Researcher: The target is the carboxypeptidase regulatory-like domain-containing protein from Maioricimonas rarisocia, and the binder is a nanobody.
Target sequence: MRCFCLVLALMVTGCSSSPDDAPELVEYTGVVTLDGQPLGDAVVMFHPTQPGLNGAAGQTNADGEFSLVTGNRSGVTPGNYKVTVSRIVTKDGSPVSTDEGMDIEQLRMSGDASESIPDKYSALEQTQLTADITDSPETPPSFELTSS
Starting binder sequence: QVQLVESGGGSVQAGGSLRLSCAASGTTLRLETAGWFRQAPGKEREGVAALLADFVLTYYADSVKGRFTVSLDNAKNTVYLQMNSLKPEDTALYYCAASLKFSPYFVGRSAYDYWGQGTQVTVSA

Here is the predicted structure of the unmutated complex.
């Protein structure tokens, strides 16, 4: 959001300025399924394909629903994104918490945890998922993943 | 090849502030993840703060939340740790760590390929 404080002399006054060029964010929610079932406890990352945009991330709940945040702000900058979905699980298939300071890379290196989502969705260089986000998103997208 | 150099350490009284810097050199690539770790005498090295740069996502250890702020200056390829309201318990050797590869799993020392030699922070009562 920008304010033209210098136009104060000629126009309606007041500048409820954001400092600098803070990006405008739009609220964005979506749903993830795997083989037709809601995919809970998954990390969803929106990777910008345009330079200068920040990425947005979310985590799915038990109904497979997520909402995006950019840093500590709710929402996402309009633009084009590649999307990755990741769900790290232990050997018994239980999801691993991404909170609490756990060194998940150590667990993966030791074989105590692994990625349960196919590389065609979870690896940035291979993902087939995309999102084109406009200033006024109308319908929550559904990311329908398949395990094969 | 990639080198991380910390600066800004020193001695300060409790309640004071310090700002640590970590400059990356030896690469033209942008840092994807960066973190700060610390090791007090007789203790294990612990994670203090971390940043996933392109997502502006941060992690803070519970002991420093609300007092420390990690940030990145992309133009200088430099990571900062602003430390406010310092306590004697914050006395430690502080290490910068970084990775050039993206991962959403950026907490913990196993996420980092490059390490600085550390800068000493001493907080007196």
């Amino acid at each position: 959001m920008r304010c033209f404080c210098l136009v104060l002399a000629l126009m309606v006054t007041g500048c409820s300025s954001s400092p600098d060029d803070a990006p405008e964010l739009v609220e964005y929610t979506g749903v993830v399924t795997l083989d037709g079932q809601p995919l809970g406890d998954a990390v969803v990352m929106f990777h910008p394909t345009q330079p200068g945009l920040n990425g947005a991330a979310g985590q799915t709940n038990a109904d497979g629903e997520f909402s995006l945040v950019t840093g500590n702000r709710s929402g996402v900058t309009p633009g084009n994104y590649k999307v990755t979905v990741s769900r790290i699980v232990t050997k018994d298939g239980s999801p691993v918490s991404t909170d609490e300071g756990m060194d998940i890379e150590q667990l993966r290196m030791s074989g105590d945890a692994s990625e349960s989502i196919p590389d065609k969705y979870s690896a940035l260089e291979q993902t087939q998922l995309t999102a084109d986000i406009t200033d006024s998103p109308e319908t929550p997208p559904s990311f329908e993943l398949t395990s094969s | 090849q990639v080198q991380l150099v910390e600066s800004g350490g020193g001695s300060v009284q409790a309640g004071g502030s310090l700002r640590l810097s970590c400059a990356a050199s030896g690469t033209t690539l942008r840092l994807e993840t960066a973190g700060w770790f610390r090791q007090a005498p007789g203790k294990e090295r612990e994670g203090v703060a971390a940043l996933l740069a392109d997502f502006v996502l941060t992690y803070y250890a519970d002991s420093v939340k609300g007092r420390f702020t990690v940030s990145l200056d992309n133009a200088k390829n430099t990571v900062y740790l602003q430390m406010n309201s310092l306590k004697p318990e914050d006395t430690a050797l502080y290490y910068c760590a970084a990775s050039l590869k993206f991962s959403p799993y950026f907490v913990g020392r196993s996420a980092y390929d490059y390490w600085g030699q550390g800068t000493q922070v001493t907080v007196s009562a």
Every structure here is modelled, and whether an edit helps or hurts binding is a computational prediction that no experiment has checked.

Researcher: Counting straight along the binder chain, the first variant pairs F55Y, in the second CDR loop, with G108Y, in the third. What do the old residues do?

Modeller: The binder's Phe55 packs against the target's Met45, Phe46, His47, Gly55 and Ala56, and its backbone hydrogen-bonds with the backbone of Gly71. Gly108 only grazes the target's Asp103. With both edits, predicted affinity is far lower, and the best design so far stays as it is. The model no longer settles on one placement, so there are no new contacts to read. Tyrosine adds a polar hydroxyl at 55 and a large side chain at 108; either could be the trouble, and this pair can't say which.

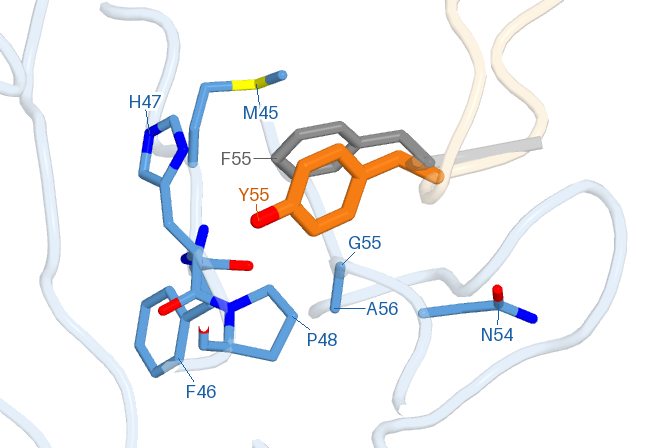
The F55Y edit laid onto the earlier design's pose, with the old side chain in gray, the new one in orange and target residues including Met45, His47 and Ala56 in blue. Dashes in these pictures mark polar contacts in a single prediction; a bond that most other predictions lack is treated as absent in the text.

Researcher: Next come Y105D and R109N, both in the third CDR loop. What is at stake there?

Modeller: Tyr105 hydrogen-bonds to the target's Ser86 and packs on Ile88, Thr98, Ile104 and Glu105. Arg109 gives a backbone hydrogen bond to Asp103. The variant ranks far worse and is dropped. The binder shifts to a different pose, where Asp105 packs on the target's Asn72 and Asn109 holds nothing steadily. A small, negatively charged side chain is probably a poor stand-in for a large aromatic one beside two isoleucines and a glutamate, though R109N may contribute too.

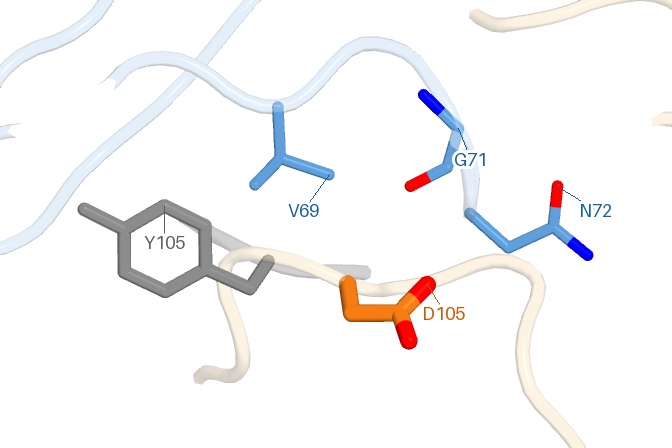
The Y105D edit, with the old binder laid onto the new pose, near the target's Val69, Gly71 and Asn72.

Researcher: Back in the second loop, F55L comes with L57I. Does a nonpolar replacement serve at 55?

Modeller: Phe55 still has the contacts described earlier, while Leu57 makes only marginal contact with the target's Met45, Ala57 and Gly71. Computed binding goes down by a large margin, so neither edit is kept. Again there is no dependable pose, hence no contacts to compare. Leucine is nonpolar but lacks the aromatic ring, which may matter against Met45 and His47. L57I changes at the same time, so the blame can't be assigned.

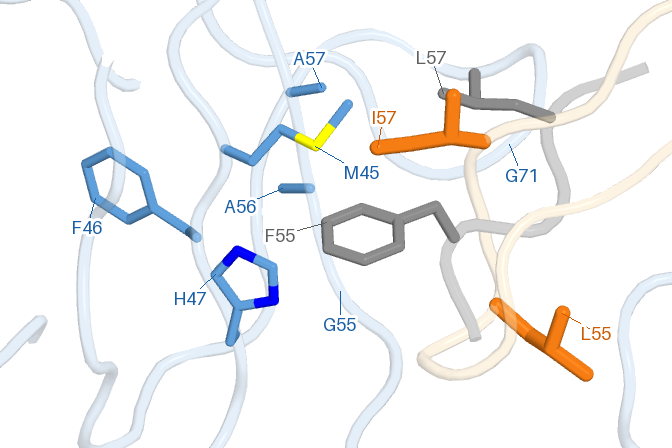
The F55L and L57I edits, with the target's Met45, Phe46, His47, Gly55, Ala56, Ala57 and Gly71.

Researcher: What about G108S alone? It is a small change at a residue that hardly meets the target.

Modeller: Gly108 has only that slight contact with Asp103. Even so, the modelled interface deteriorates severely, and glycine stays. The predicted placement becomes unreliable. The lost contact is too small to explain a drop of this size. One inference is that the loop itself needs a residue without a side chain here.

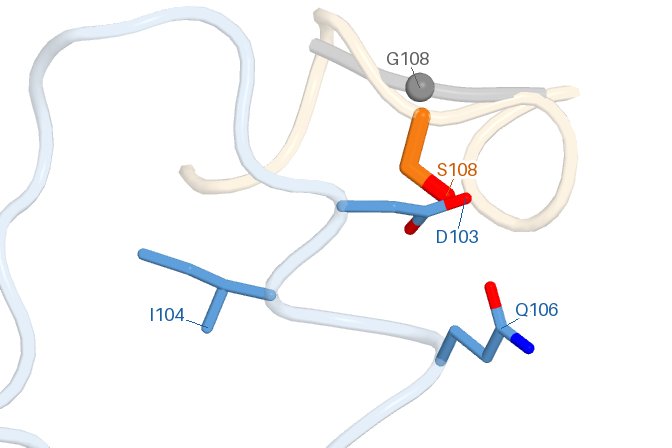
The G108S edit laid onto the earlier design's pose, near the target's Asp103, Ile104 and Gln106.

Researcher: And G108F, which puts a large aromatic side chain at the same place?

Modeller: The starting point is the same glycine, with the same light touch on Asp103. This variant also ranks far worse, and the best design so far is unchanged. No trustworthy arrangement emerges, so whether the ring finds any partner is unknown. Since the much smaller serine fares just as badly in kind, size alone is unlikely to be the whole story; having any side chain at all may be the problem.

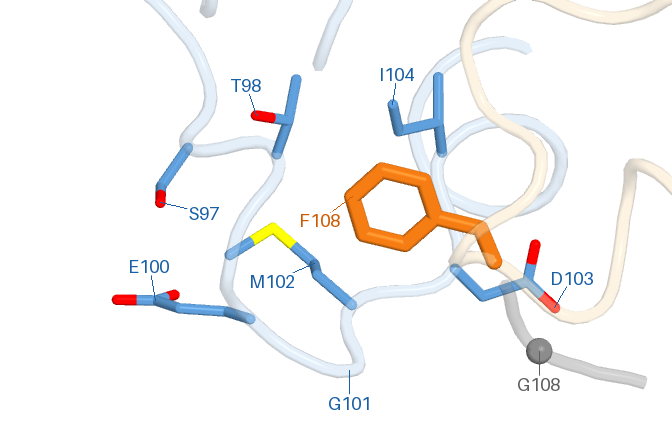
The G108F edit, near the target's Ser97, Thr98, Glu100, Gly101, Met102, Asp103 and Ile104.

Researcher: Y105D now appears without a partner. Does that separate it from R109N?

Modeller: It does. Tyr105 begins with its hydrogen bond to Ser86 and its packing on Ile88, Thr98, Ile104 and Glu105. On its own, the edit leaves predicted affinity far lower, and tyrosine is retained. The model can't place the binder with confidence. So Y105D is enough by itself for a large predicted loss, consistent with aspartate's small size and negative charge. What R109N adds remains unknown.

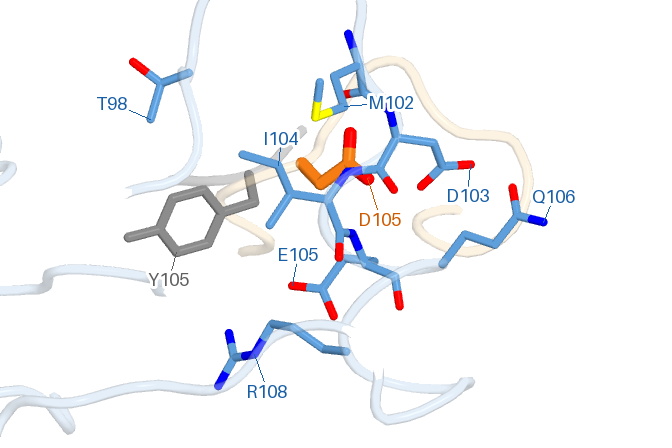
The Y105D edit laid onto the earlier design's pose, near the target's Thr98, Ile104, Glu105 and Arg108.

Researcher: V56T, in the second loop, swaps valine for a side chain of similar size but more polar. What does Val56 touch?

Modeller: It packs on the target's Asn54, and that is its only listed contact. Computed binding falls far, so valine remains for now. The pose is too uncertain to show what Thr56 does. The added polarity may be unwelcome, but one contact with an asparagine doesn't really account for so large a change.

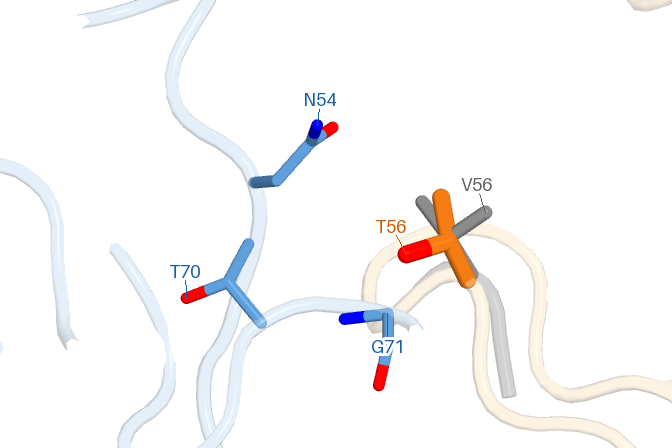
The V56T edit, near the target's Asn54, Thr70 and Gly71.

Researcher: Then Y59F in the second loop together with Y105D in the third. What does Tyr59 contribute?

Modeller: Tyr59 packs on the target's Gly101; Tyr105 has the Ser86 hydrogen bond and the surrounding packing. The double variant ranks far worse and goes no further. Neither new residue has a reliable placement. Because Y105D alone already brings a large predicted loss, this result says little about Y59F, and it would be a mistake to conclude that Tyr59 needs its hydroxyl.

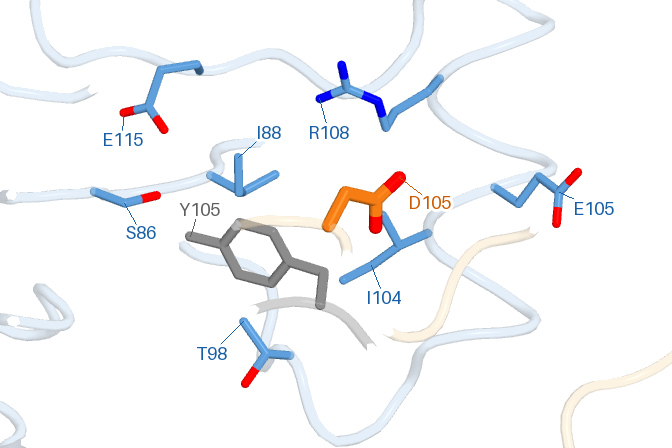
The Y105D edit, near the target's Ser86, Ile88, Thr98, Ile104, Glu105, Arg108 and Glu115.

Researcher: Y105F keeps the ring and removes only the hydroxyl. How does that compare?

Modeller: The tyrosine has the Ser86 hydrogen bond and packs on Ile88, Thr98, Ile104 and Glu105. Predicted affinity is lower, though not by the wide margin seen with aspartate, and tyrosine stays. Here the pose is readable: Phe105 still packs on Ile88 and Ile104, but the hydrogen bond to Ser86 is gone, as is the packing on Thr98 and Glu105. The ring seems to preserve part of the interaction, while the missing polar group plausibly costs the rest.

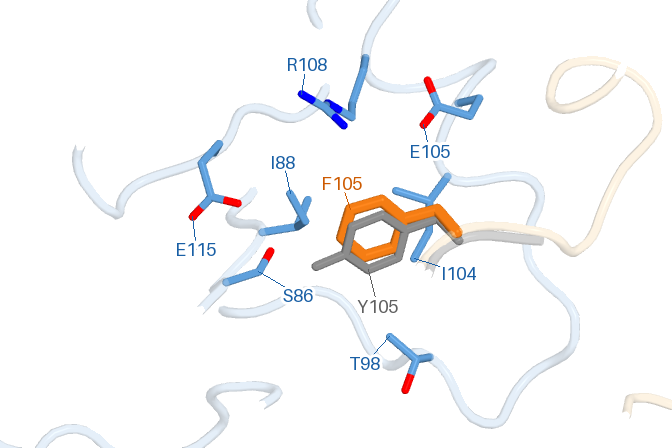
The Y105F edit, near the target's Ser86, Ile88, Thr98, Ile104, Glu105, Arg108 and Glu115.

Researcher: S110G strips a side chain from the end of the third loop. What does Ser110 hold?

Modeller: Its backbone hydrogen-bonds to the target's Asp103, its side chain makes another hydrogen bond to Asp103, and it packs on Glu105 and Gln106. The modelled interface improves, and S110G is carried forward into the best design so far. Gly110 keeps only the backbone hydrogen bond. On a tally of contacts this looks like a loss, so the contacts don't explain the gain. They do suggest that the serine side chain is dispensable.

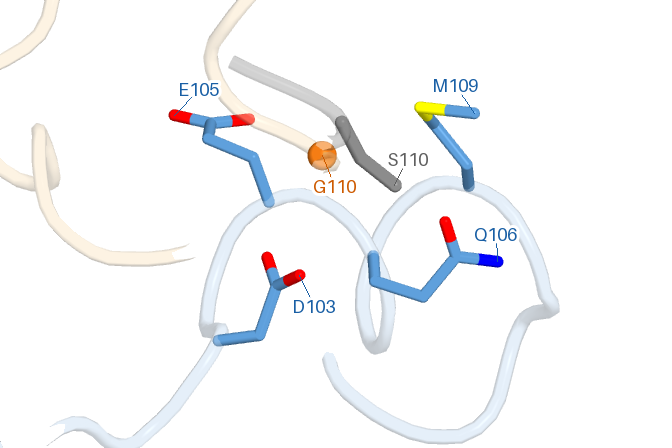
The S110G edit, near the target's Asp103, Glu105, Gln106 and Met109.

Researcher: With Gly110 in place, F55H is tested alone. Can histidine, also aromatic, do phenylalanine's job?

Modeller: Phe55 packs on Met45, Phe46, His47, Gly55 and Ala56, with the backbone pairing to Gly71. The variant ranks far worse, so phenylalanine stays. The binder moves to another pose, and His55 has no lasting contact with the target. Histidine is smaller and more polar, which probably suits this largely nonpolar packing poorly. This is the first clean evidence at 55, since the earlier edits there came with partners.

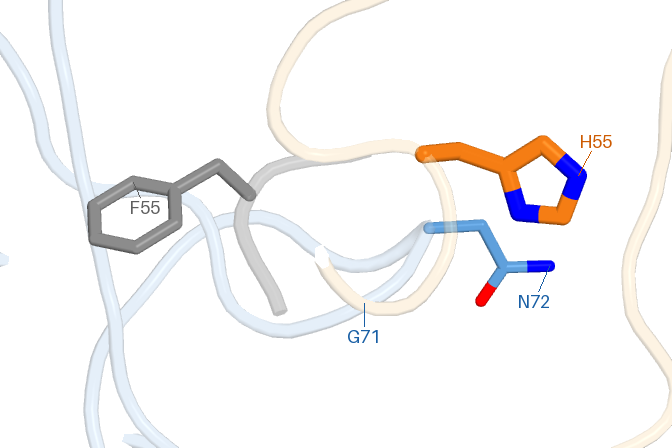
The F55H edit, with the old binder laid onto the new pose, near the target's Gly71 and Asn72.

Researcher: V56L returns to the position where threonine was tried. What changes with leucine?

Modeller: Val56 packs on Asn54, as before. Computed binding goes up, and V56L joins S110G in the best design so far. Leu56 also packs on Asn54, while the neighboring Asp54 of the binder gains a backbone hydrogen bond to that same target residue. A little more nonpolar bulk appears to be welcome here, where threonine's polarity was not.

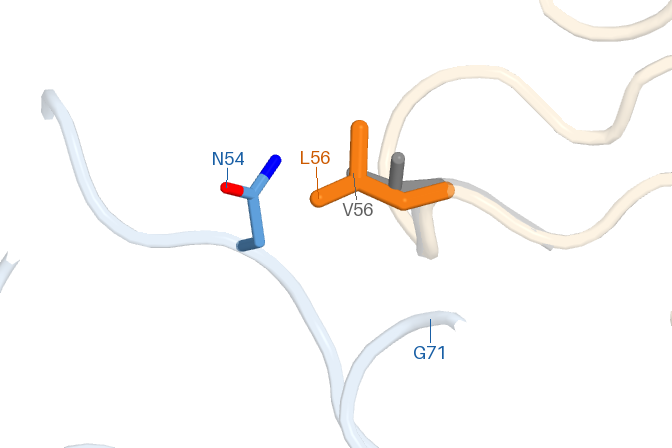
The V56L edit, near the target's Asn54 and Gly71.

Researcher: Now L57P in the second loop is combined with V107T in the third. What are they replacing?

Modeller: Leu57 packs on the target's Gly71, and Val107 packs on Gly101. Together the edits give a higher predicted affinity, and both are carried forward. Pro57 has no steady contact, whereas Thr107 hydrogen-bonds to the backbone of Glu100. Elsewhere, Asp54 now packs on Pro48, and Leu56 and Thr58 pack on Gly71. There are losses too: Asp54's backbone hydrogen bond to Asn54, and Phe55's packing on Phe46 and backbone pairing with Gly71. Threonine's polar group offers a plausible benefit, but the pair can't show which edit matters.

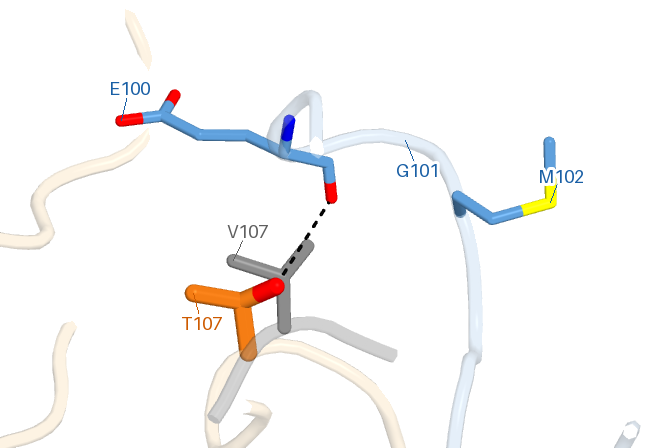
The V107T edit, near the target's Glu100, Gly101 and Met102.

Researcher: L56Y puts a larger, aromatic side chain where leucine now sits. Does more size help again?

Modeller: Leu56 packs on Asn54 and Gly71. With tyrosine the modelled interface deteriorates badly, and leucine is kept. Tyr56 merely brushes Gly55 and Gly71, the packing on Asn54 disappears, and Thr58 loses its packing on Gly71. Tyrosine is probably too big or too polar for this spot, so the benefit of bulk seems to have a limit.

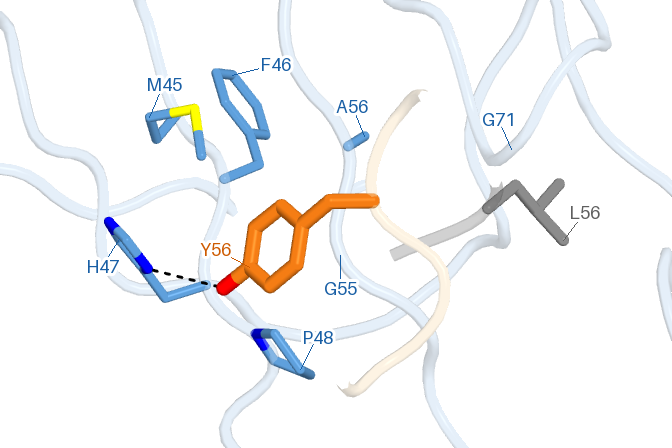
The L56Y edit, with the old binder laid onto the new pose, near the target's Met45, His47, Pro48, Gly55, Ala56 and Gly71.

Researcher: G110A adds back one methyl group. What does Gly110 have at this stage?

Modeller: Only its backbone hydrogen bond to Asp103. Predicted affinity is essentially unchanged, so the best design so far keeps glycine. Ala110 retains that bond and packs on Glu105 and Gln106, but Ser103 stops packing on Glu105 and Thr107 loses its hydrogen bond to the backbone of Glu100. The gains and losses may roughly cancel.

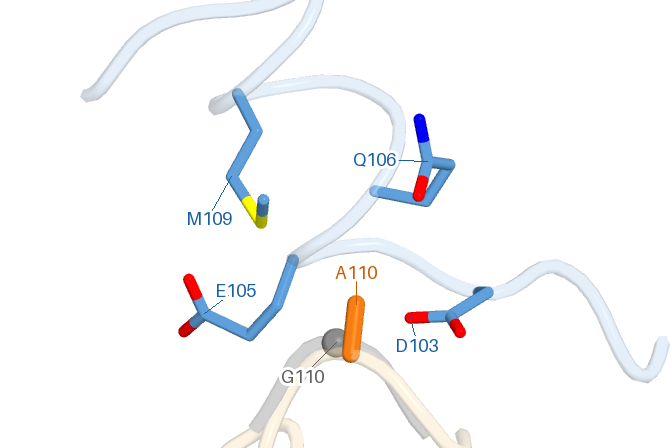
The G110A edit, near the target's Asp103, Glu105, Gln106 and Met109.

Researcher: L56N and G108E come together, one in each loop. What do they put at risk?

Modeller: Leu56's packing on Asn54 and Gly71, and Gly108's faint contact with Asp103. The variant ranks far worse, and neither edit is adopted. No placement is firm enough to interpret. Asparagine is polar where leucine is not, and glutamate brings a negative charge near Asp103. Both are plausible liabilities, but their shares can't be separated.

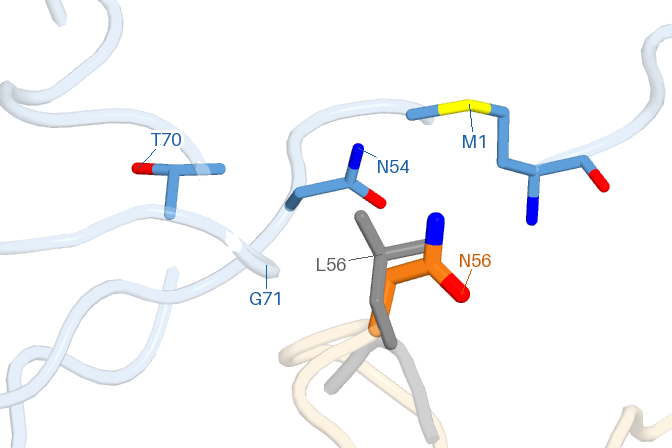
The L56N edit, near the target's Met1, Asn54, Thr70 and Gly71.

Researcher: F55V with Y59G takes away two aromatic rings at once. What do they touch in the current design?

Modeller: Phe55 packs on Met45, His47, Gly55 and Ala56, and Tyr59 packs on Glu100. Computed binding drops steeply, and both aromatic residues stay. The model finds no dependable pose. Losing that much side-chain size probably weakens the packing, though the pair leaves each residue's part unresolved.

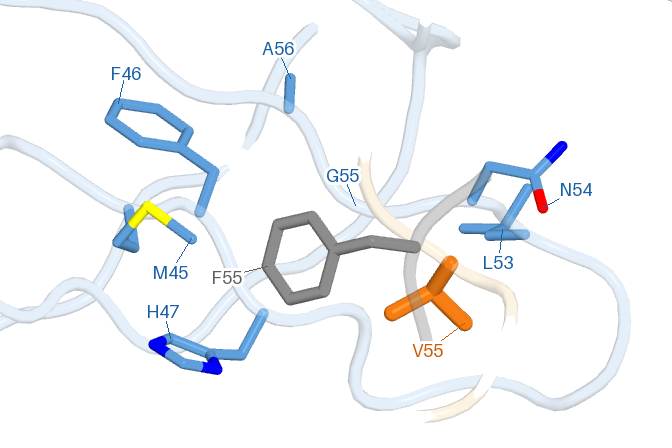
The F55V edit laid onto the earlier design's pose, near the target's Met45, Phe46, His47, Leu53, Asn54, Gly55 and Ala56.

Researcher: Which design finishes as the best overall?

Modeller: The one carrying S110G, V56L, L57P and V107T. It ranks far better than the starting design in the predictions, and its modelled pose is confident.
Final binder sequence: QVQLVESGGGSVQAGGSLRLSCAASGTTLRLETAGWFRQAPGKEREGVAALLADFLPTYYADSVKGRFTVSLDNAKNTVYLQMNSLKPEDTALYYCAASLKFSPYFTGRGAYDYWGQGTQVTVSA

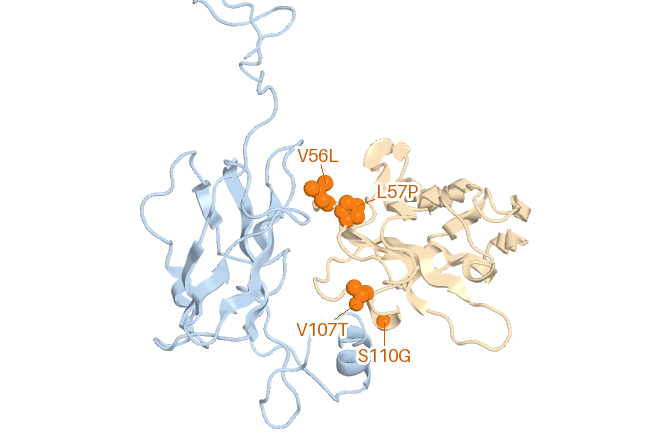
The whole final complex, with the target in pale blue, the binder in pale orange and the side chains that differ from the start as orange spheres.

Researcher: So what does this target want from a binder?

Modeller: The predictions favor a large aromatic residue at 55, facing Met45, His47, Gly55 and Ala56. Histidine alone fares far worse, and tyrosine, leucine and valine do too, though always alongside another edit. At 105 they favor tyrosine: its ring packs among Val43, Ile88, Thr98 and Ile104, and it hydrogen-bonds to Ser86. Phenylalanine is a partial substitute; aspartate is one to avoid.

Researcher: And the less obvious positions?

Modeller: Position 56 favors a mid-sized nonpolar side chain, leucine over valine, against Asn54 and Gly71; threonine and tyrosine each fare far worse. Keep glycine at 108, where serine and phenylalanine each bring a large predicted loss despite the scant target contact. At 110 a small residue is enough, since the backbone makes the bond to Asp103, and glycine and alanine come out about level. Proline at 57 and threonine at 107 are favored only as a pair. Tyr59 and Arg109 are never tested alone, so their needs stay open. Phe102, Ser103 and Pro104 also touch the target, around Met45, His47 and Glu105, but no edit probes them; leaving them alone is the cautious choice.